# Designing an antibody against Nannocystis SpoOM

The surface this antibody covered on the SpoOM protein from Nannocystis was a stretch of strands and flanking loops, with charged side chains scattered among hydrophobic ones. All structures and binding effects described here came from computation, not experiment.

The target sequence: MSFIDRIKHAIVGNGEGIALRDLQTAVRAGEDLRGTLELVGGEHDVNLEGVLLRLDEERLIYDNPRHGDFDFWREAAAVTIPLGRSLAPGERLQVPVVLRLPPDLEPSATHRRYRVTAKLQASGRHPKASALVDVVA

The starting antibody Fv: VH: EVQLVQSGAEVKKPGESLKISCKGSGYTFTGYDIGWVRQMPGKGLEWMGMIFTEFGLAYYSEKFKVQVTISADKSISTAYLQWSSLKASDTAMYYCARINVAYFDPLDYWGQGTLVTVSS VL: DIVMTQTPLSLSVTPGQPASISCRSSQSLVDQYGDNLLHWYLQKPGQSPQLLIYEASNRFSGVPDRFSGSGSGTDFTLKISRVEAEDVGVYYCMQVFQRPRTFGQGTKVEIK

Here is the predicted structure of the unmutated complex.
Amino acid sequence: MSFIDRIKHAIVGNGEGIALRDLQTAVRAGEDLRGTLELVGGEHDVNLEGVLLRLDEERLIYDNPRHGDFDFWREAAAVTIPLGRSLAPGERLQVPVVLRLPPDLEPSATHRRYRVTAKLQASGRHPKASALVDVVA
Amino acid sequence: EVQLVQSGAEVKKPGESLKISCKGSGYTFTGYDIGWVRQMPGKGLEWMGMIFTEFGLAYYSEKFKVQVTISADKSISTAYLQWSSLKASDTAMYYCARINVAYFDPLDYWGQGTLVTVSS
Amino acid sequence: DIVMTQTPLSLSVTPGQPASISCRSSQSLVDQYGDNLLHWYLQKPGQSPQLLIYEASNRFSGVPDRFSGSGSGTDFTLKISRVEAEDVGVYYCMQVFQRPRTFGQGTKVEIK
């Protein structure tokens, strides 16, 4: 069962492009979720401060399946990866990303799914890319 | 390319059952969710509910939760909307749309719609 | 449920002139990332709706740059800098901050 095996790429007008590439589709609690963040410069030089990499959990409540209750996506793990460099127009940059999962993280299930998001911390726009992740036992 | 193709227009009588379909192609069906939207004649869009296509779990707005059933068969990349007993007030256009979780849930591709007419 | 209120409900515009559509939510749509979980759609006459703007301000692929979205929290605006004949139709905002998702009532844009 694989939720995620696709490369995501978001382009916002003439701004910076961001994509999660080579992302693991399955990962165990207490282990590292690894991938590559691809960045593509837009029209202007930007200063890249870092990347917020965050795993969120959505828990679907089944008290009454005809009511459709749910929690917001709640943070399960996060890390900020410093960059401290500029990105020129049209420049391609690939950033290895690693997020350690808590050892007590519950596995994905019918009522529990996970999403990883990479949000760029830069001057100007803060584009993001995300993907569903299977947390396995 | 990404397409959502819905079953054809239906003309029914009150009390009859109906199941309309929405087949996705050009993408990995279980990688996206499917939403259903009603548009009554001359009216705006109404969110009916959605299905998590990977798991087959459906969620409904309160207005529709006892009126319809949303389901999917992921082996044939198809979502369904069904009524056990149609009413004249169910006359409307029904759209399916793909929910793109990676862009935080916009309805990025829509089916062509299925017109359902319920009259005696 | 979150109530989405659009104004105006109908708008007649001279070709080439700007148009502005407001959408107000009954509560904040800002998530824990600081992003606004609001999307805009256009339904042209006789067609299915199509995505224009996601997360308040991001143009979807293929959408002309005369369309722009802005706003935060509870107040959002869709602007068309220079209305063309093909922009005729009904514009809807939709929140995805909480379930169930809800649409605004729509704004019909016509050419004078």

Binder residues carry H: for the heavy chain or L: for the light, and target residues have no prefix. Numbering is sequential along each chain.

Round 1. H:F55Y/H:L57V altered CDR-H2, where H:Phe55 lay against Ala109 and Thr110, and H:Leu57 against Leu60 and Tyr62. Under these substitutions, predicted binding was better, and the variant became the working design. The tyrosine kept the same neighbours, while the valine traded Tyr62 for Thr110. Together they may have fitted more snugly between the target's loops.

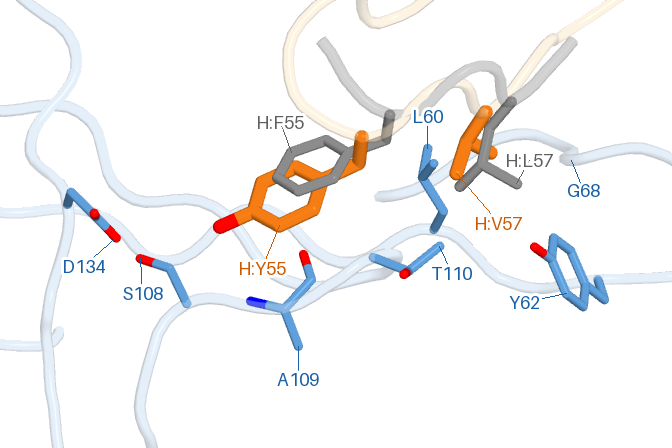
H:F55Y/H:L57V with Leu60, Tyr62, Ala109 and Thr110, showing old side chains in gray, new ones in orange and target residues in blue. Each close-up shows one of several predicted models, with close polar atoms joined by dashes; the text counts only contacts that most of the models share.

Round 2. The next change, H:Y32D/H:E54Q, replaced a CDR-H1 tyrosine hydrogen-bonded to Lys8 and a CDR-H2 glutamate with no lasting contact. The predicted outcome was a large improvement, and both were kept. H:Asp32 found no stable partner, H:Gln54 grazed Asp134, and L:Gln32 gained a hydrogen bond to Asp56. Removing a negative charge near Asp134 may have helped, though neither substitution was tested alone.

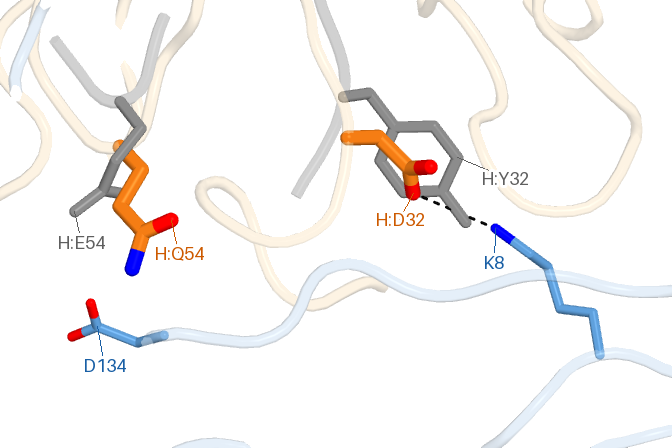
H:Y32D/H:E54Q with Lys8 and Asp134.

Round 3. H:D33I/H:F104Y/L:S61G spanned three loops. H:Asp33 formed a salt bridge with Arg113, H:Phe104 in CDR-H3 rested on Arg115, Thr117, Lys128 and Ser130, and L:Ser61 had no regular partner. Set against the working design, the variant was predicted to bind more weakly and was dropped. H:Tyr104 kept the packing and added a hydrogen bond to Thr117, and L:Gly61 bonded backbone to backbone with His9. H:Ile33 only brushed Arg113, so the lost salt bridge probably outweighed those gains.

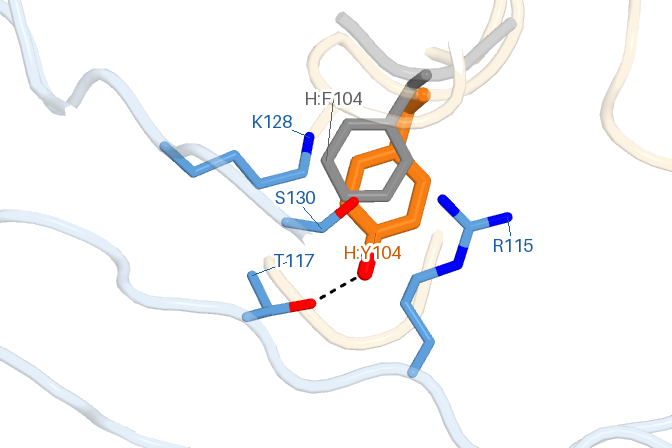
H:F104Y with Arg115, Thr117, Lys128 and Ser130.

Round 4. Before H:A58P/H:A102T/L:P100N, H:Ala58 made no lasting contact, H:Ala102 shared a backbone hydrogen bond with Ser130, and L:Pro100 skimmed Gly68. With these in place, modelled binding was stronger, and all three were carried forward. H:Thr102 kept that bond, added another to the Ser130 backbone and leaned on Ala129. Threonine's hydroxyl plausibly suited this strand, but the binder also shifted, so the other two may have helped without touching the target.

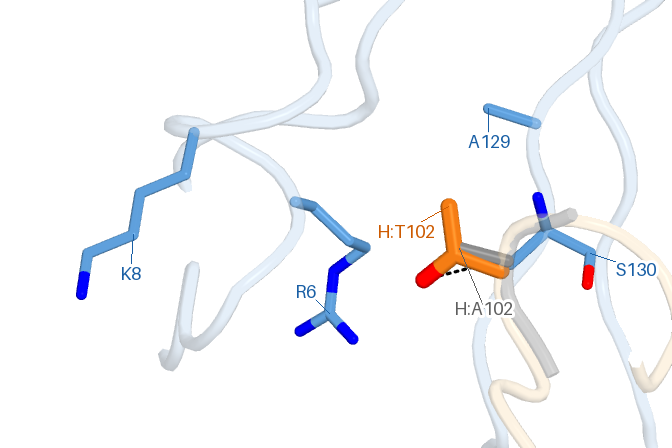
H:A102T with Arg6, Lys8, Ala129 and Ser130.

Round 5. L:Y33T/L:E55Q changed CDR-L1 and CDR-L2. L:Tyr33 nestled among Leu52, Arg54, Thr117, Lys119 and Lys128, hydrogen-bonding to Asp56 and Thr117, while L:Glu55 paired with Lys128. Applied to the working design, the pair was predicted to be detrimental and was discarded. L:Thr33 hydrogen-bonded to Lys128 but lost the ring's packing, and neutral L:Gln55 lost the salt bridge. A new bridge from L:Asp31 to Lys128 apparently could not compensate.

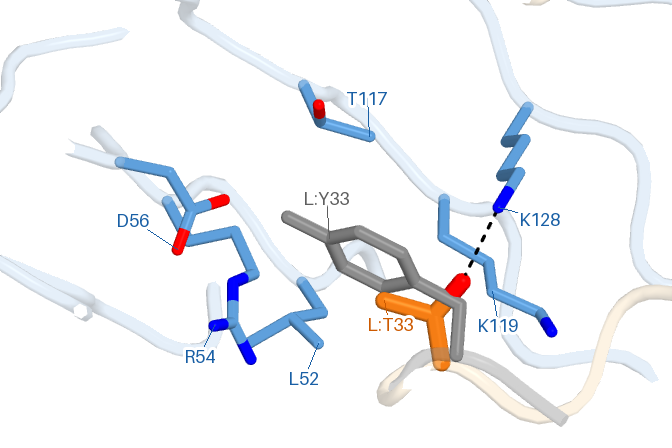
L:Y33T with Leu52, Arg54, Asp56, Thr117, Lys119 and Lys128.

Round 6. H:D33W/H:Y59K replaced the aspartate paired with Arg113 and a CDR-H2 tyrosine that by then had no firm contact. Under this pair, computed binding was far worse, so the working design stood. H:Trp33 settled against Leu60, H:Lys59 hardly reached Leu60 and Tyr62, and the binder shifted, losing CDR-H2 contacts with Ser108, Thr110 and Asp134. Swapping a salt bridge for bulk was the likely problem.

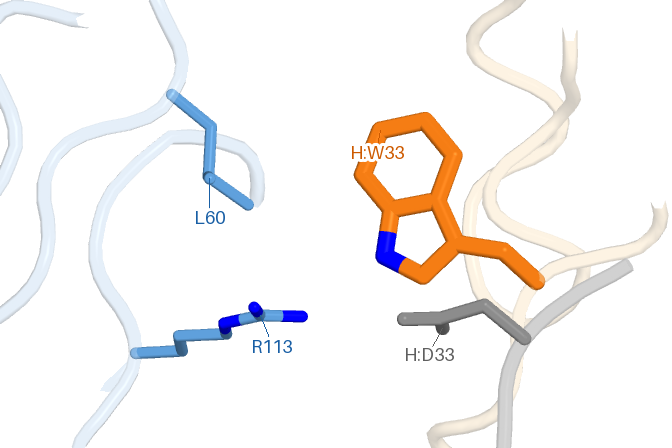
H:D33W with Leu60 and Arg113.

Round 7. The change H:V101E/H:F104Q made CDR-H3 more polar. H:Val101 had packed against Ala131 and Leu132, and H:Phe104 against Trp73, Arg115, Thr117, Lys128 and Ser130. The predicted result was a decline, and neither was kept. H:Glu101 formed salt bridges with Arg113 and Arg115, but H:Gln104 packed only against Lys128, with a hydrogen bond to Ser130. The new charge pairs seemingly did not repay the lost hydrophobic contact.

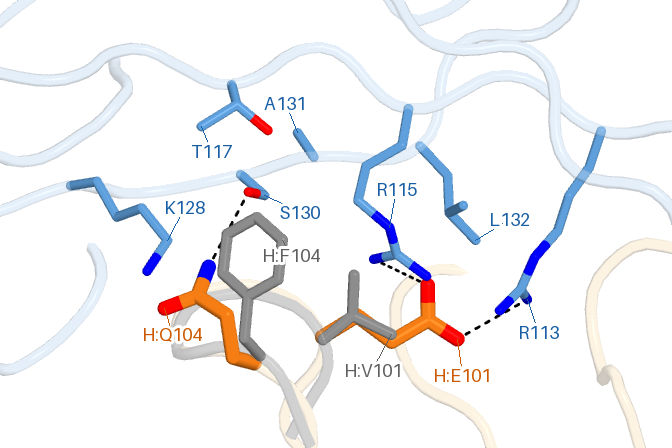
H:V101E/H:F104Q with Arg113, Arg115, Lys128, Ser130 and Leu132.

Round 8. H:F52Y/H:D105S/L:N100S came next. H:Phe52 sat against Leu60 and Arg113, H:Asp105 formed a salt bridge with Arg115, and L:Asn100 was unengaged. Compared with the working design, the variant was expected to bind far more weakly and was set aside. H:Tyr52 kept the same neighbours, neither serine held the target, and H:Val101 lost its backbone bond to Ser130. Losing the Arg115 bridge may have loosened CDR-H3.

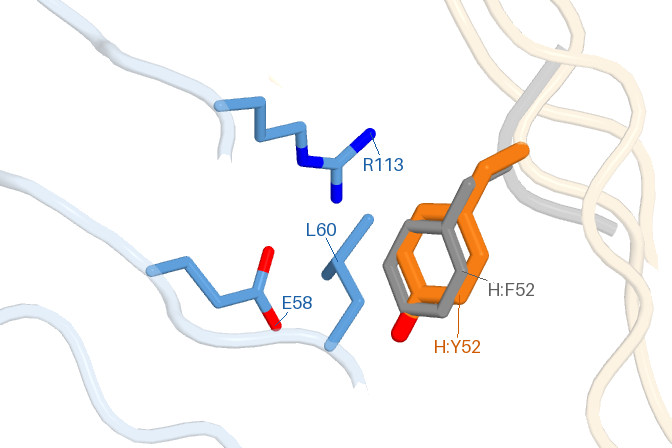
H:F52Y with Glu58, Leu60 and Arg113.

Round 9. H:T28Y/H:T102H/H:F104H replaced a free CDR-H1 threonine, the threonine on Ala129 and Ser130, and the phenylalanine touching Trp73, Arg115 and their neighbours. With these in place, predicted binding was weaker, and they were dropped. H:Tyr28 stayed free and H:His102 lay on Ser130 and Ala131. H:His104, like glutamine before it, retained only Lys128 packing and a hydrogen bond to Ser130, again suggesting that this spot preferred a hydrophobic ring.

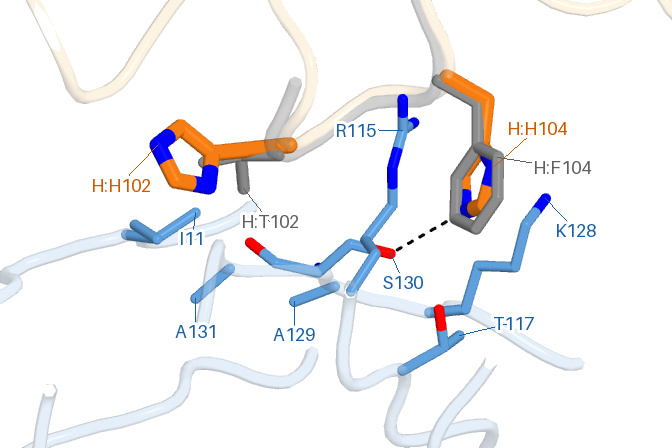
H:T102H/H:F104H with Arg115, Thr117 and Lys128 through Ala131.

Round 10. H:T28I/L:S57V changed CDR-H1 and CDR-L2 residues that had no persistent contacts. Applied to the working design, the pair was predicted to be neutral and was not adopted. H:Ile28 just grazed Arg6 and L:Val57 found no partner, so the extra hydrophobic surface presumably had little to cover.

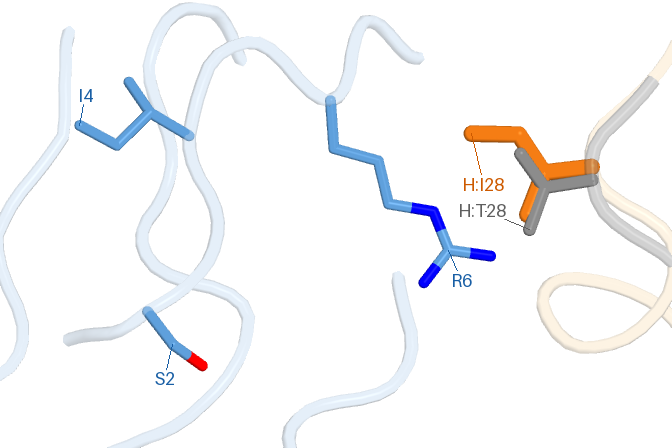
H:T28I with Ser2, Ile4 and Arg6.

Round 11. Before H:G26D/H:Y55R/H:Y103H, H:Gly26 was unengaged, H:Tyr55 covered Ser108 through Thr110 and hydrogen-bonded to Asp134, and H:Tyr103 touched His9 and bonded to its backbone. Under these substitutions, modelled binding was essentially unaffected, and the working design stayed. H:Asp26 remained free, H:Arg55 left Thr110 but formed a salt bridge with Asp134, and H:His103 gave up His9 for a faint touch on Lys128. Gains and losses may have cancelled.

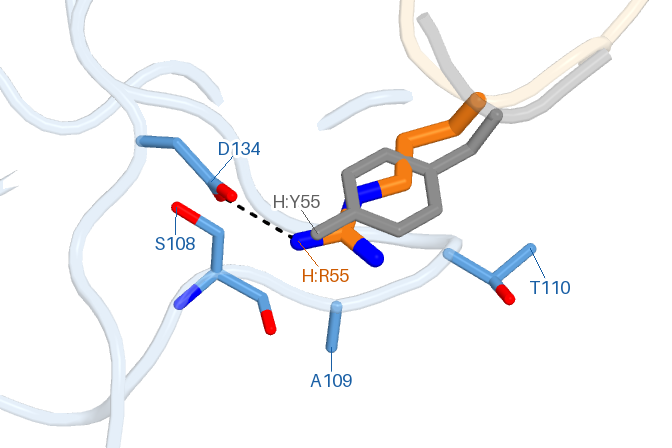
H:Y55R with Ser108, Ala109, Thr110 and Asp134.

Round 12. The binder then received H:G31R/H:Y59H/H:Y103L. H:Gly31 had scarcely reached Leu132, H:Tyr59 lacked a steady partner, and H:Tyr103 held His9. The computed outcome was an improvement, and all three were kept. H:Arg31 lay along Leu132 and hydrogen-bonded to its backbone, H:His59 met Tyr62, and H:Leu103 met Val12. H:Gln54 also took over the Asp134 bond from H:Tyr55. Broader packing probably helped, though the credit could not be divided.

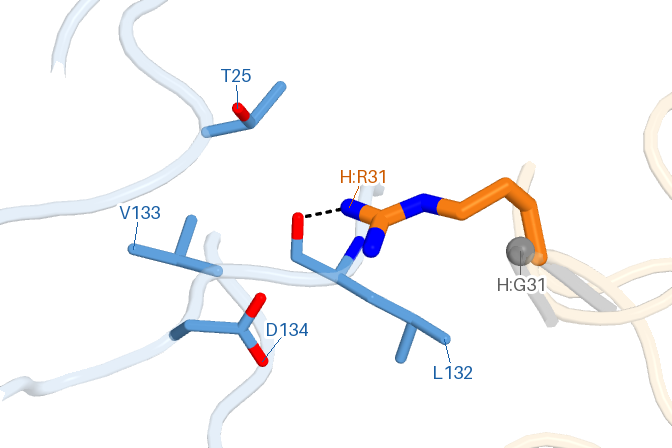
H:G31R with Thr25, Leu132, Val133 and Asp134.

Round 13. H:F52A/H:T102H/L:Y33D replaced the ring on Leu60 and Arg113, the threonine touching His9 and Ser130, and the tyrosine lodged among Leu52, Arg54 and their neighbours. Against the working design, this variant was predicted to bind far more weakly and was rejected. H:Ala52 barely reached its partners, while H:His102 engaged Ser130 and Ala131, and L:Asp33 formed salt bridges with Arg54 and Lys128. Added polar contacts again appeared a poor substitute for aromatic packing.

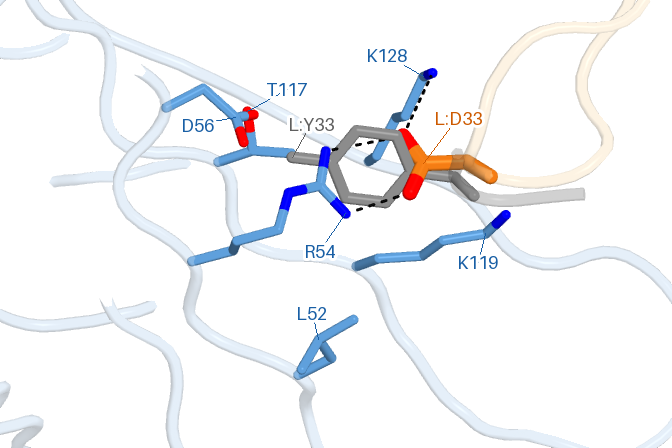
L:Y33D with Leu52, Arg54, Asp56, Thr117, Lys119 and Lys128.

Round 14. H:H59M/H:F104S/L:D31F replaced the histidine on Tyr62, the phenylalanine on Trp73, Arg115, Thr117 and Lys128, and a CDR-L1 aspartate that touched Phe70 and paired with Lys128. With these in place, predicted binding was weaker, and none was kept. H:Met59 skimmed Leu60, H:Ser104 hydrogen-bonded to Lys128, and L:Phe31 reached Trp73. Lost packing and the missing salt bridge likely hurt, as may the loss of L:Tyr33's bonds to Asp56 and Thr117.

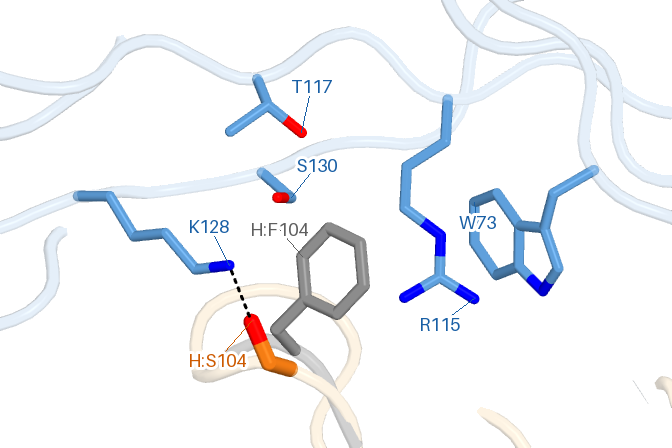
H:F104S with Trp73, Arg115, Thr117, Lys128 and Ser130.

The best design came from round 12 and was predicted to bind far better than the start, with a confidently modelled interface. It carried H:G31R/H:Y32D/H:E54Q/H:F55Y/H:L57V/H:A58P/H:Y59H/H:A102T/H:Y103L and L:P100N.

Its sequence: VH: EVQLVQSGAEVKKPGESLKISCKGSGYTFTRDDIGWVRQMPGKGLEWMGMIFTQYGVPHYSEKFKVQVTISADKSISTAYLQWSSLKASDTAMYYCARINVTLFDPLDYWGQGTLVTVSS VL: DIVMTQTPLSLSVTPGQPASISCRSSQSLVDQYGDNLLHWYLQKPGQSPQLLIYEASNRFSGVPDRFSGSGSGTDFTLKISRVEAEDVGVYYCMQVFQRNRTFGQGTKVEIK

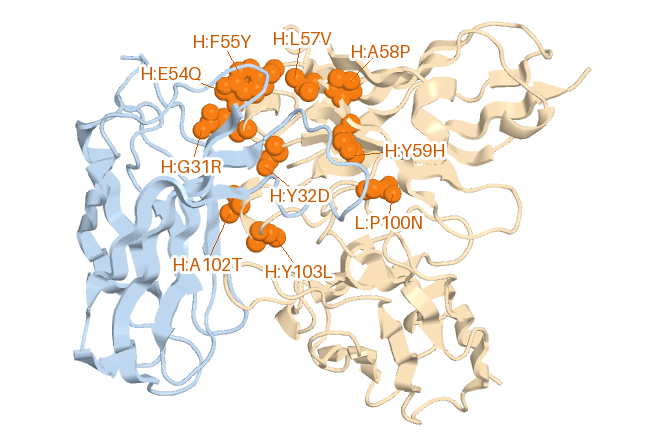
The final complex, with the target pale blue, the binder pale orange and side chains that differ from the start as orange spheres.

So what did this target want? The predictions favored acidic side chains facing its basic strands: H:Asp33 for Arg113, H:Asp105 for Arg115, and L:Asp31, L:Asp35 and L:Glu55 around Lys128. Beside them they favored aromatic packing from H:Phe52, H:Phe104 and L:Tyr33, with compact H:Val101 and H:Thr102 along the Ser130 strand. Around that core, the better designs had neutral H:Gln54 near Asp134, H:Tyr55 and H:Val57 on Thr110, and side chains able to reach Leu132, Tyr62 and Val12.

Because substitutions always came in groups, each of these preferences remains an inference. Still, the predictions consistently disfavored variants that removed the established salt bridges or swapped the core rings for small or polar residues, even when new hydrogen bonds or charge pairs appeared in exchange.